Reshaping a nanobody against a Bacteroidota zinc ribbon protein

The target is a zinc ribbon domain-containing protein from Bacteroidota, or possibly one domain of it. The site is largely helical, with a few loop residues.

Target sequence: MDKDRIKYILKYYSYLMTEKESAAWRHWKSIYKIKGSQSSLNQKNSKIKILLKKGWVTENVEILNLLDNGIDEFEKKTAIRIDKENKINYNYCPKCGKLTRTPKAKQCRYCRYEWH

Starting nanobody: QVQLQESGGGLVQAGGSLKLSCTASGLISSLYVMGWFRQIARKKREFVASIIPSSGSTNYLDSVKGRFIISRDDAKNTLYLQMNSLKPEDTAVYYCAASLYLLFLRNPDYYDYWGQGTQVTVSS

This is the structural model for those sequences.
Amino acid sequence: MDKDRIKYILKYYSYLMTEKESAAWRHWKSIYKIKGSQSSLNQKNSKIKILLKKGWVTENVEILNLLDNGIDEFEKKTAIRIDKENKINYNYCPKCGKLTRTPKAKQCRYCRYEWH
Amino acid sequence: QVQLQESGGGLVQAGGSLKLSCTASGLISSLYVMGWFRQIARKKREFVASIIPSSGSTNYLDSVKGRFIISRDDAKNTLYLQMNSLKPEDTAVYYCAASLYLLFLRNPDYYDYWGQGTQVTVSS
């Protein structure tokens, strides 16, 4: 599965994630945001503890193990499962055949062709 | 800001046991995951076991499950790996590792701190 379809599925069909997939993705995004912040180590630790209490991050090993091979592999595997188990409406440009940004786009971002 | 020091490696016959230790010092209250990895020459580091200190939850490589036991002594800030029923394929340099973040329990690229390693050799 190409990167454009992975991004398309994760942006518009993430509601088809399982509870564990959704939790893993939310966990990663939350931790990654904290890791990249300018906060001190003590401030980052305090933020992680708050997010653990609120359920944005988890200590559940089954959920964490979904991330074992990195975020790119997790997102790819998740998108492949969603595509396999559902009828995904890939909105391709009728002129150039490239995948549009959104399921309902009426203009191609690549060749600028418009359709109605 | 965290230092890790392994000990307890050595030579042992197949079927034998060893207990590895890893003492942590520095800003250890910010560590969310601790683990053991092993490396055979010129290969990537292989995950062996991890523990989440706050919950005590553990995770193991399938081939060591039931033979190795990861544990922690909070009072001594020491991580242990009890290795039982050792096999020649367990021969490796064993590394203690720790992470500031609760991410990627099995992926060595996401561990922030590493010990120097201790050699374990299992003879047939």

All structures are modelled, and every effect on binding comes from a calculation rather than an experiment. Numbering runs sequentially along each chain, not by an antibody scheme. Each variant is compared with the parent, the best design so far. Swaps are always in the binder, whose loops are called CDR1, CDR2 and CDR3.

1. What do L102I and F104M do in CDR3? Prediction: the variant is more likely to bind and becomes the parent. Ile102 keeps the backbone hydrogen bond to target His27 and trades packing on target Glu59 for Leu52. Met104 retains target Gly70 but leaves Trp28 and Leu67, while binder Tyr101 gains a hydrogen bond to target Lys44. Neither swap can be credited alone.

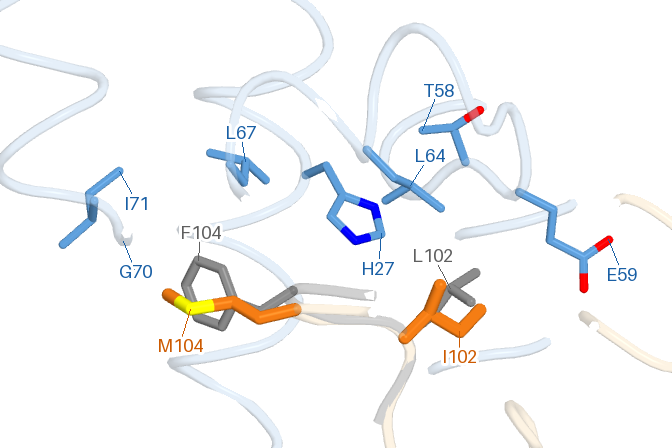
L102I and F104M near target His27, Leu64 and Gly70, with old side chains gray, new ones orange and target residues blue. Throughout, dashed lines are the polar contacts of just the one model drawn; the description keeps to bonds found in a majority of the models.

2. How do Y101E and R106H fare in CDR3? Prediction: they are severely damaging, and the parent stays. The parent's Tyr101 lies against target Ile31, Lys35, Lys44 and Ile48, and its Arg106 forms a salt bridge with target Asp68. The variant cannot be placed reliably, so its contacts are unknown.

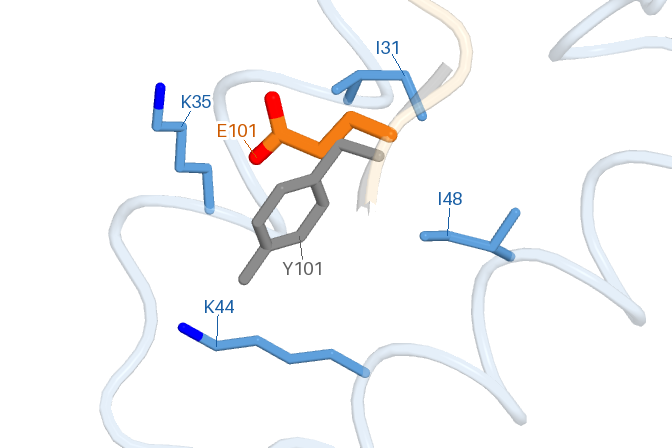
Y101E with target Ile31, Lys35, Lys44 and Ile48.

3. What follows from Y32F in CDR1 with Y101I in CDR3? Prediction: binding is far less likely, and both are dropped. Binder Tyr32 hydrogen-bonds to target Asn45, whereas Phe32, lacking the hydroxyl, makes no lasting contact. Ile101 keeps target Ile31 and Lys35 but loses Lys44 and Ile48. Either loss could be responsible.

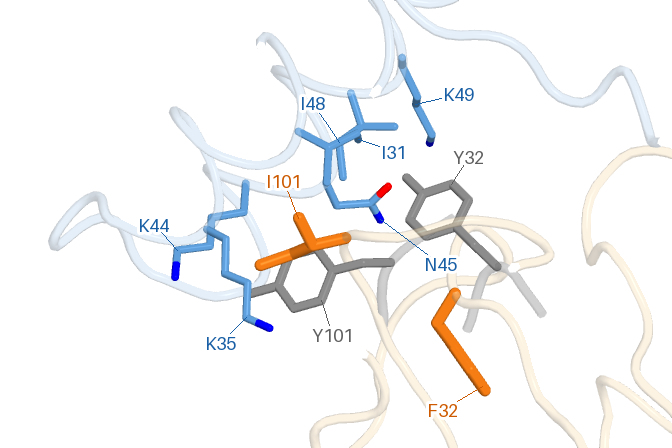
Y32F and Y101I near target Ile31, Lys44, Asn45 and Ile48.

4. What about Y32Q in CDR1 with M104R in CDR3? Prediction: the pair is advantageous and carries forward. Gln32 packs less than tyrosine but still hydrogen-bonds to target Asn45. Arg104 extends beyond target Gly70 to Trp28 and Asn69 and hydrogen-bonds to the Asp68 backbone, plausibly suiting a long side chain with a polar tip. Binder Tyr110 also meets target Trp28.

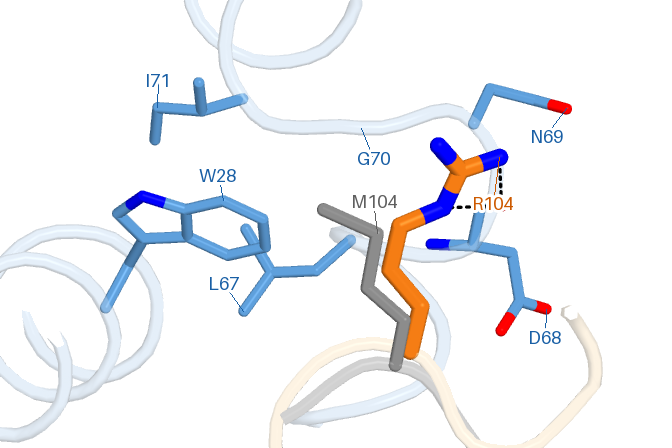
M104R with target Trp28, Asp68, Asn69 and Gly70.

5. How does S29N in CDR1 compare? Prediction: it is tolerated without benefit, so the parent stands. Serine and asparagine both merely graze target Asn45, leaving the added amide little to do.

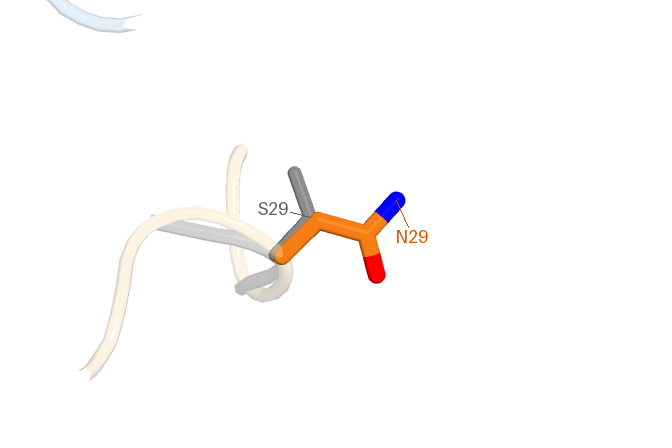
S29N, with no target residue near enough to draw.

6. And S30A, next door? Prediction: binding is about as likely, and the parent is unchanged. Ser30 brushes target Leu41 and Asn42, and Ala30 brushes Asn45. The hydroxyl appears dispensable.

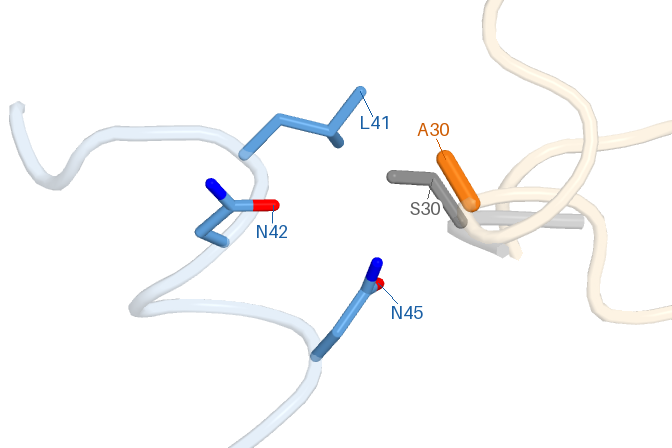
S30A with target Leu41, Asn42 and Asn45.

7. What happens when I102L and R104F restore the starting CDR3 residues? Prediction: the variant is less likely to bind and is set aside. Leu102 keeps its backbone bond to target His27 but shifts its packing from His27 and Leu64 to Glu59. Phe104 covers target Trp28, Leu67 and Gly70, yet its ring cannot replace arginine's hydrogen bond to the Asp68 backbone.

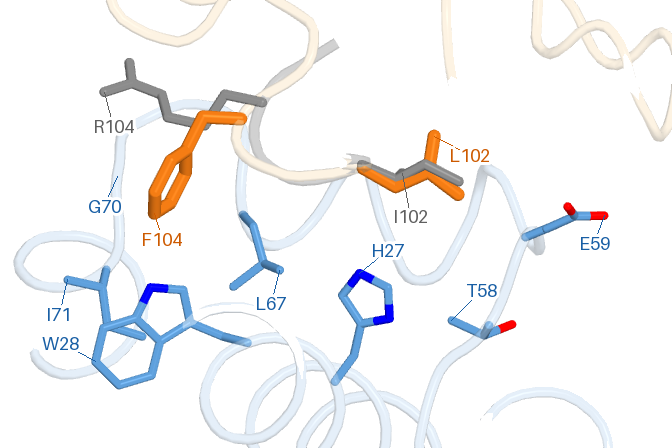
I102L and R104F near target His27, Trp28, Glu59 and Leu67.

8. What does S54R do in CDR2? Prediction: it is advantageous, giving a new parent. Ser54 hydrogen-bonds to target Glu59, while Arg54 forms a salt bridge with it and also packs on target Leu52. The complementary charge and longer reach probably account for the gain.

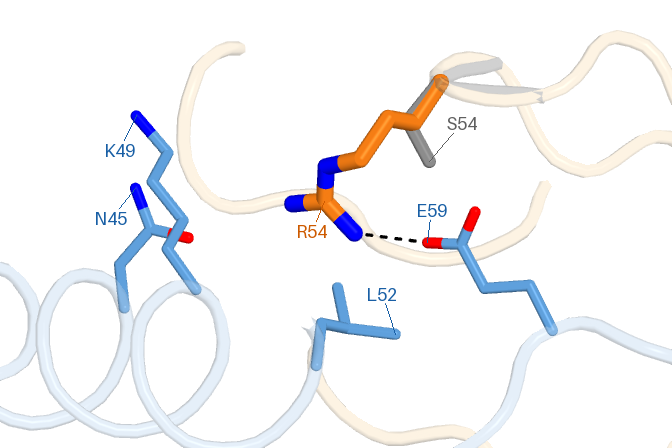
S54R with target Lys49, Leu52 and Glu59.

9. How does Q32L fare in CDR1? Prediction: the model finds binding much less likely, so glutamine stays. Leu32 still packs on target Ile48 but cannot hydrogen-bond to Asn45, and binder Tyr101 loses its hold on target Lys44. This lone swap suggests that position 32 needs a polar group, which tyrosine and glutamine have and phenylalanine and leucine lack.

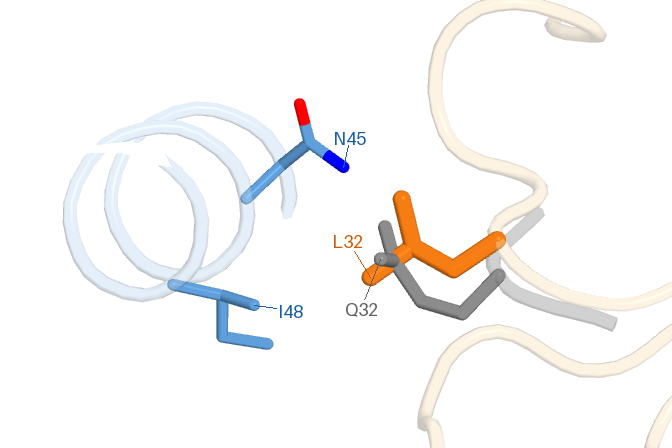
Q32L with target Asn45 and Ile48.

10. What comes of I102H in CDR3? Prediction: it is tolerated, and the parent remains. His102 preserves the backbone bond to target His27 and the packing on Leu64, then adds packing on His27 and a hydrogen bond to Glu59. These extra contacts bring no net gain, perhaps because burying a polar ring has its own cost.

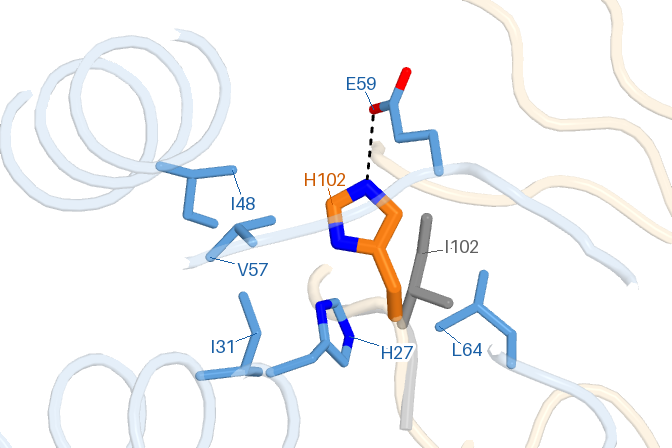
I102H with target His27, Glu59 and Leu64.

11. What is the effect of N59S in CDR2? Prediction: the chance of binding hardly moves, and the swap is not kept. Binder Asn59 packs on target Val61 and hydrogen-bonds to Asn65, whereas the shorter serine only skims Val61. That hydrogen bond seems to contribute little.

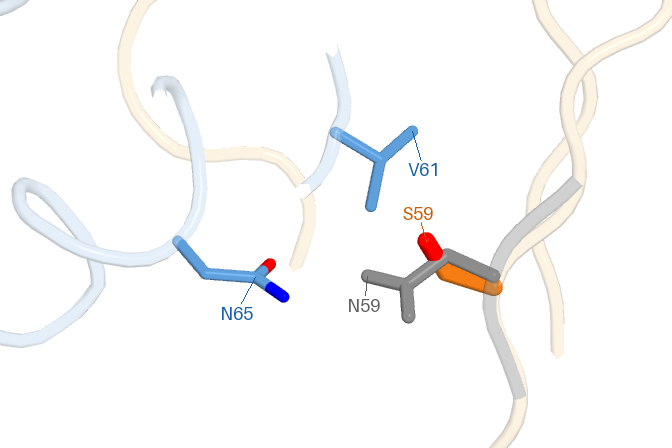
N59S with target Val61 and Asn65.

12. What about S29L in CDR1 with R106Y in CDR3? Prediction: the pair is heavily damaging and is discarded. Leu29 finds no stable contact. Tyr106 packs on target Asp68 and hydrogen-bonds to Asn65, but the salt bridge is gone, and binder Gln32 loses target Asn45 and Ile48. The missing charge is a plausible cause, though the leucine may share the blame.

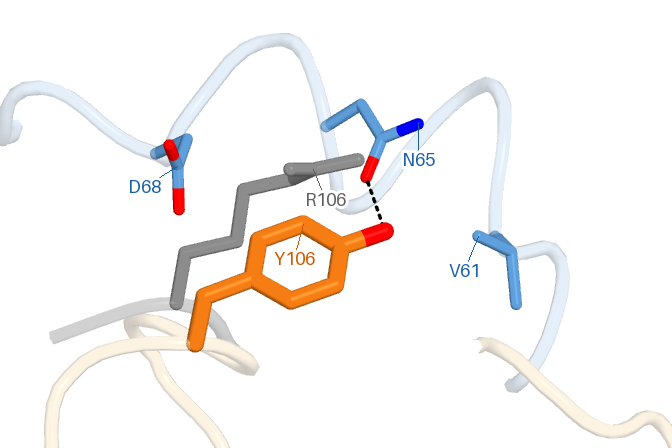
R106Y with target Val61, Asn65 and Asp68.

13. How do I52L in CDR2 and L103V in CDR3 compare? Prediction: binding becomes less likely, so the parent holds. Binder position 52 packs on target Glu59 either way. The shorter Val103 keeps target Ile31 but loses Trp28, as does binder Tyr110, and binder Arg54 now lies near the like charge of target Lys49. Thinner cover over the tryptophan may be part of the cost.

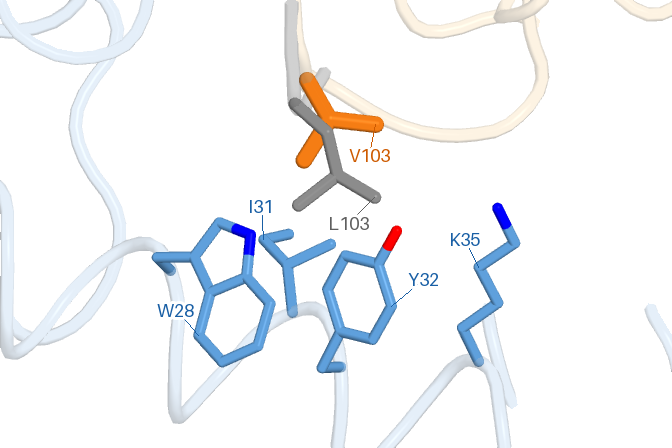
L103V with target Trp28, Ile31, Tyr32 and Lys35.

14. What does S99G do in CDR3? Prediction: the variant is more likely to bind and takes over as parent. Neither residue touches the target consistently. Neighboring binder Leu100 gains packing on target Leu41, but it also does so with I102H, to no net benefit. Glycine may let the loop settle differently, though the contacts do not explain the result.

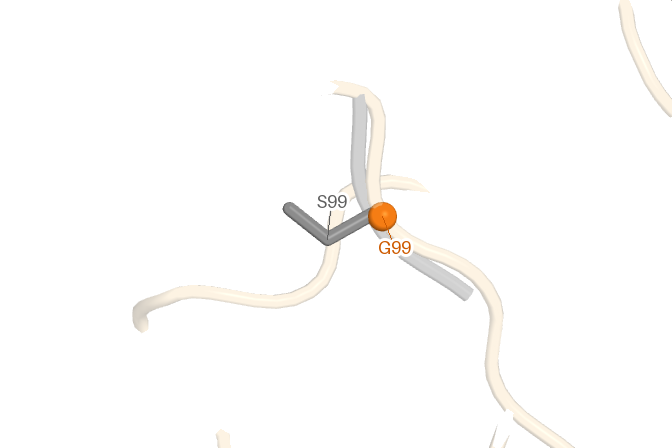
S99G, with no target residue within drawing range.

15. What does Y101E do by itself in CDR3? Prediction: it is damaging, and tyrosine is retained. Glu101 still packs on target Ile31 and Lys35 and gains a salt bridge with Lys35, but gives up both packing and a hydrogen bond at Lys44. An exposed charge pair apparently cannot replace a broad ring with a hydroxyl.

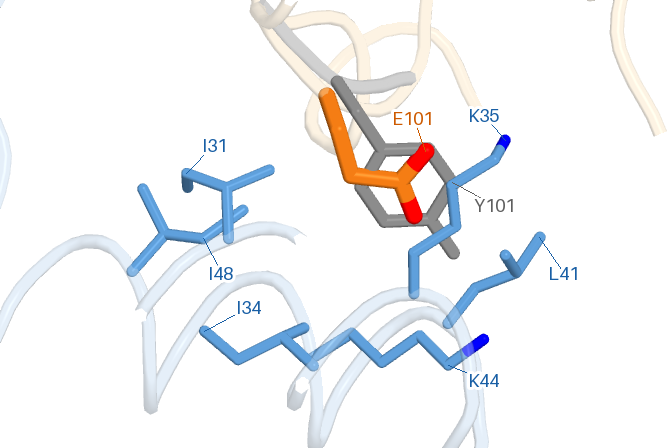
Y101E with target Ile31, Lys35 and Lys44.

16. How do I102F and L103I fare in CDR3? Prediction: the variant is less likely to bind and is passed over. Phe102 keeps the backbone bond and packs on target His27, Ile48, Val57 and Glu59, but leaves Leu64. Ile103 adds target Tyr32 to Trp28 and Ile31, while binder Tyr110 loses target Trp28. Wider contact need not mean better fit, and the two swaps cannot be separated.

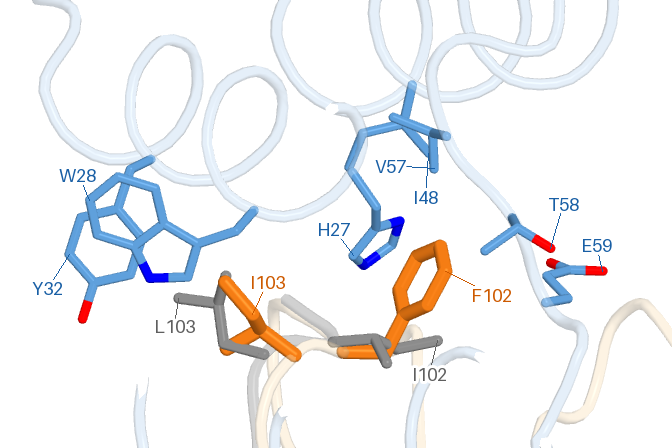
I102F and L103I near target His27, Trp28, Tyr32 and Val57.

17. What follows from T58A in CDR2? Prediction: it is tolerated, leaving the parent in place. Threonine and alanine each make only glancing contact with target Val61, so trimming the side chain removes little.

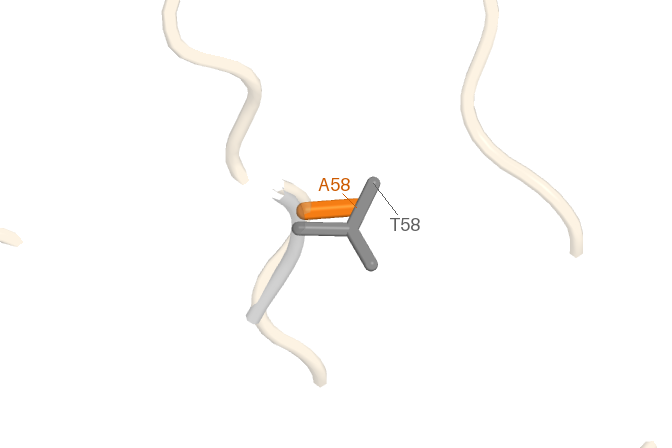
T58A, with no target residue close enough to show.

18. What about S55L in CDR2 with L100P in CDR3? Prediction: together they are damaging, and neither is adopted. Position 55 still only grazes target Glu59, and Pro100 packs on target Leu41 as leucine does. However, binder Tyr101 loses its hydrogen bond to target Lys44, and binder Gln32 leaves target Ile48. Proline's rigid backbone may disturb the loop, though its effect is not isolated.

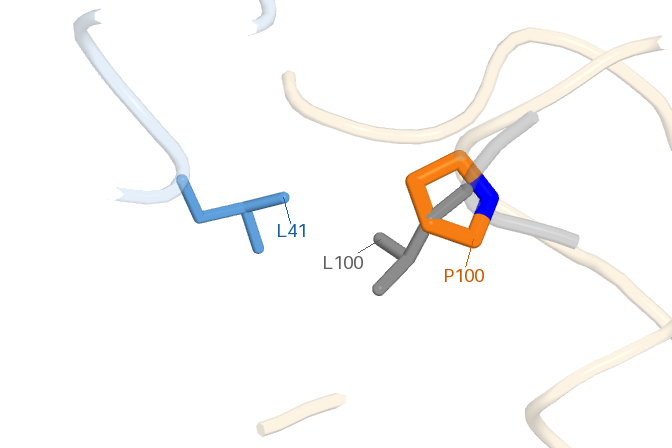
L100P with target Leu41.

The best design is variant 14, which differs from the start by Y32Q, S54R, S99G, L102I and F104R. By the model it is far more likely to bind than the starting nanobody, and its interface is confidently predicted.

Final nanobody: QVQLQESGGGLVQAGGSLKLSCTASGLISSLQVMGWFRQIARKKREFVASIIPRSGSTNYLDSVKGRFIISRDDAKNTLYLQMNSLKPEDTAVYYCAAGLYILRLRNPDYYDYWGQGTQVTVSS

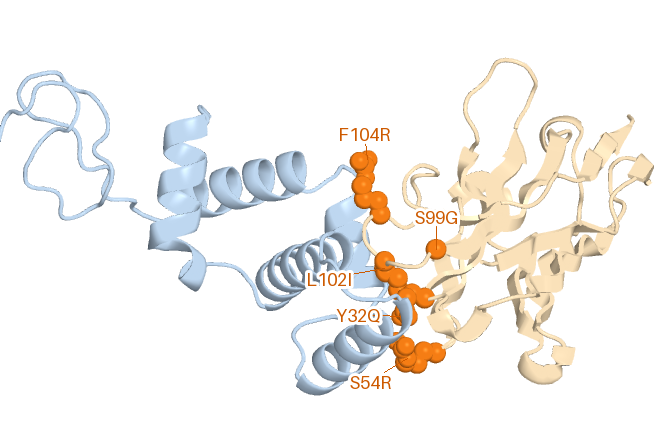
The final complex, with the target pale blue, the binder pale orange and side chains that differ from the start as orange spheres.

For this target, the predictions favor a CDR3 that combines nonpolar packing with well-placed polar groups. Binder Tyr101 spans target Ile31, Lys35 and Lys44, and binder Leu103 covers target Trp28 and Ile31. Position 102 bonds through its backbone to target His27 and accepts isoleucine or histidine, both reaching Leu64. Glycine is preferred to serine at binder position 99.

The predictions also favor arginine facing the target's acidic residues: binder Arg54 at Glu59, Arg106 at Asp68 and Arg104 at the Asp68 backbone, although only Arg54 is tested alone. Binder position 32 wants a hydrogen-bonding side chain for target Asn45. Modest swaps at binder positions 29, 30, 58 and 59 make little difference.

The model disfavors a nonpolar residue at binder position 32 and glutamate at 101. On evidence from paired swaps only, it also argues against removing the charge at 106, replacing Leu103 with valine or isoleucine, or putting proline at 100.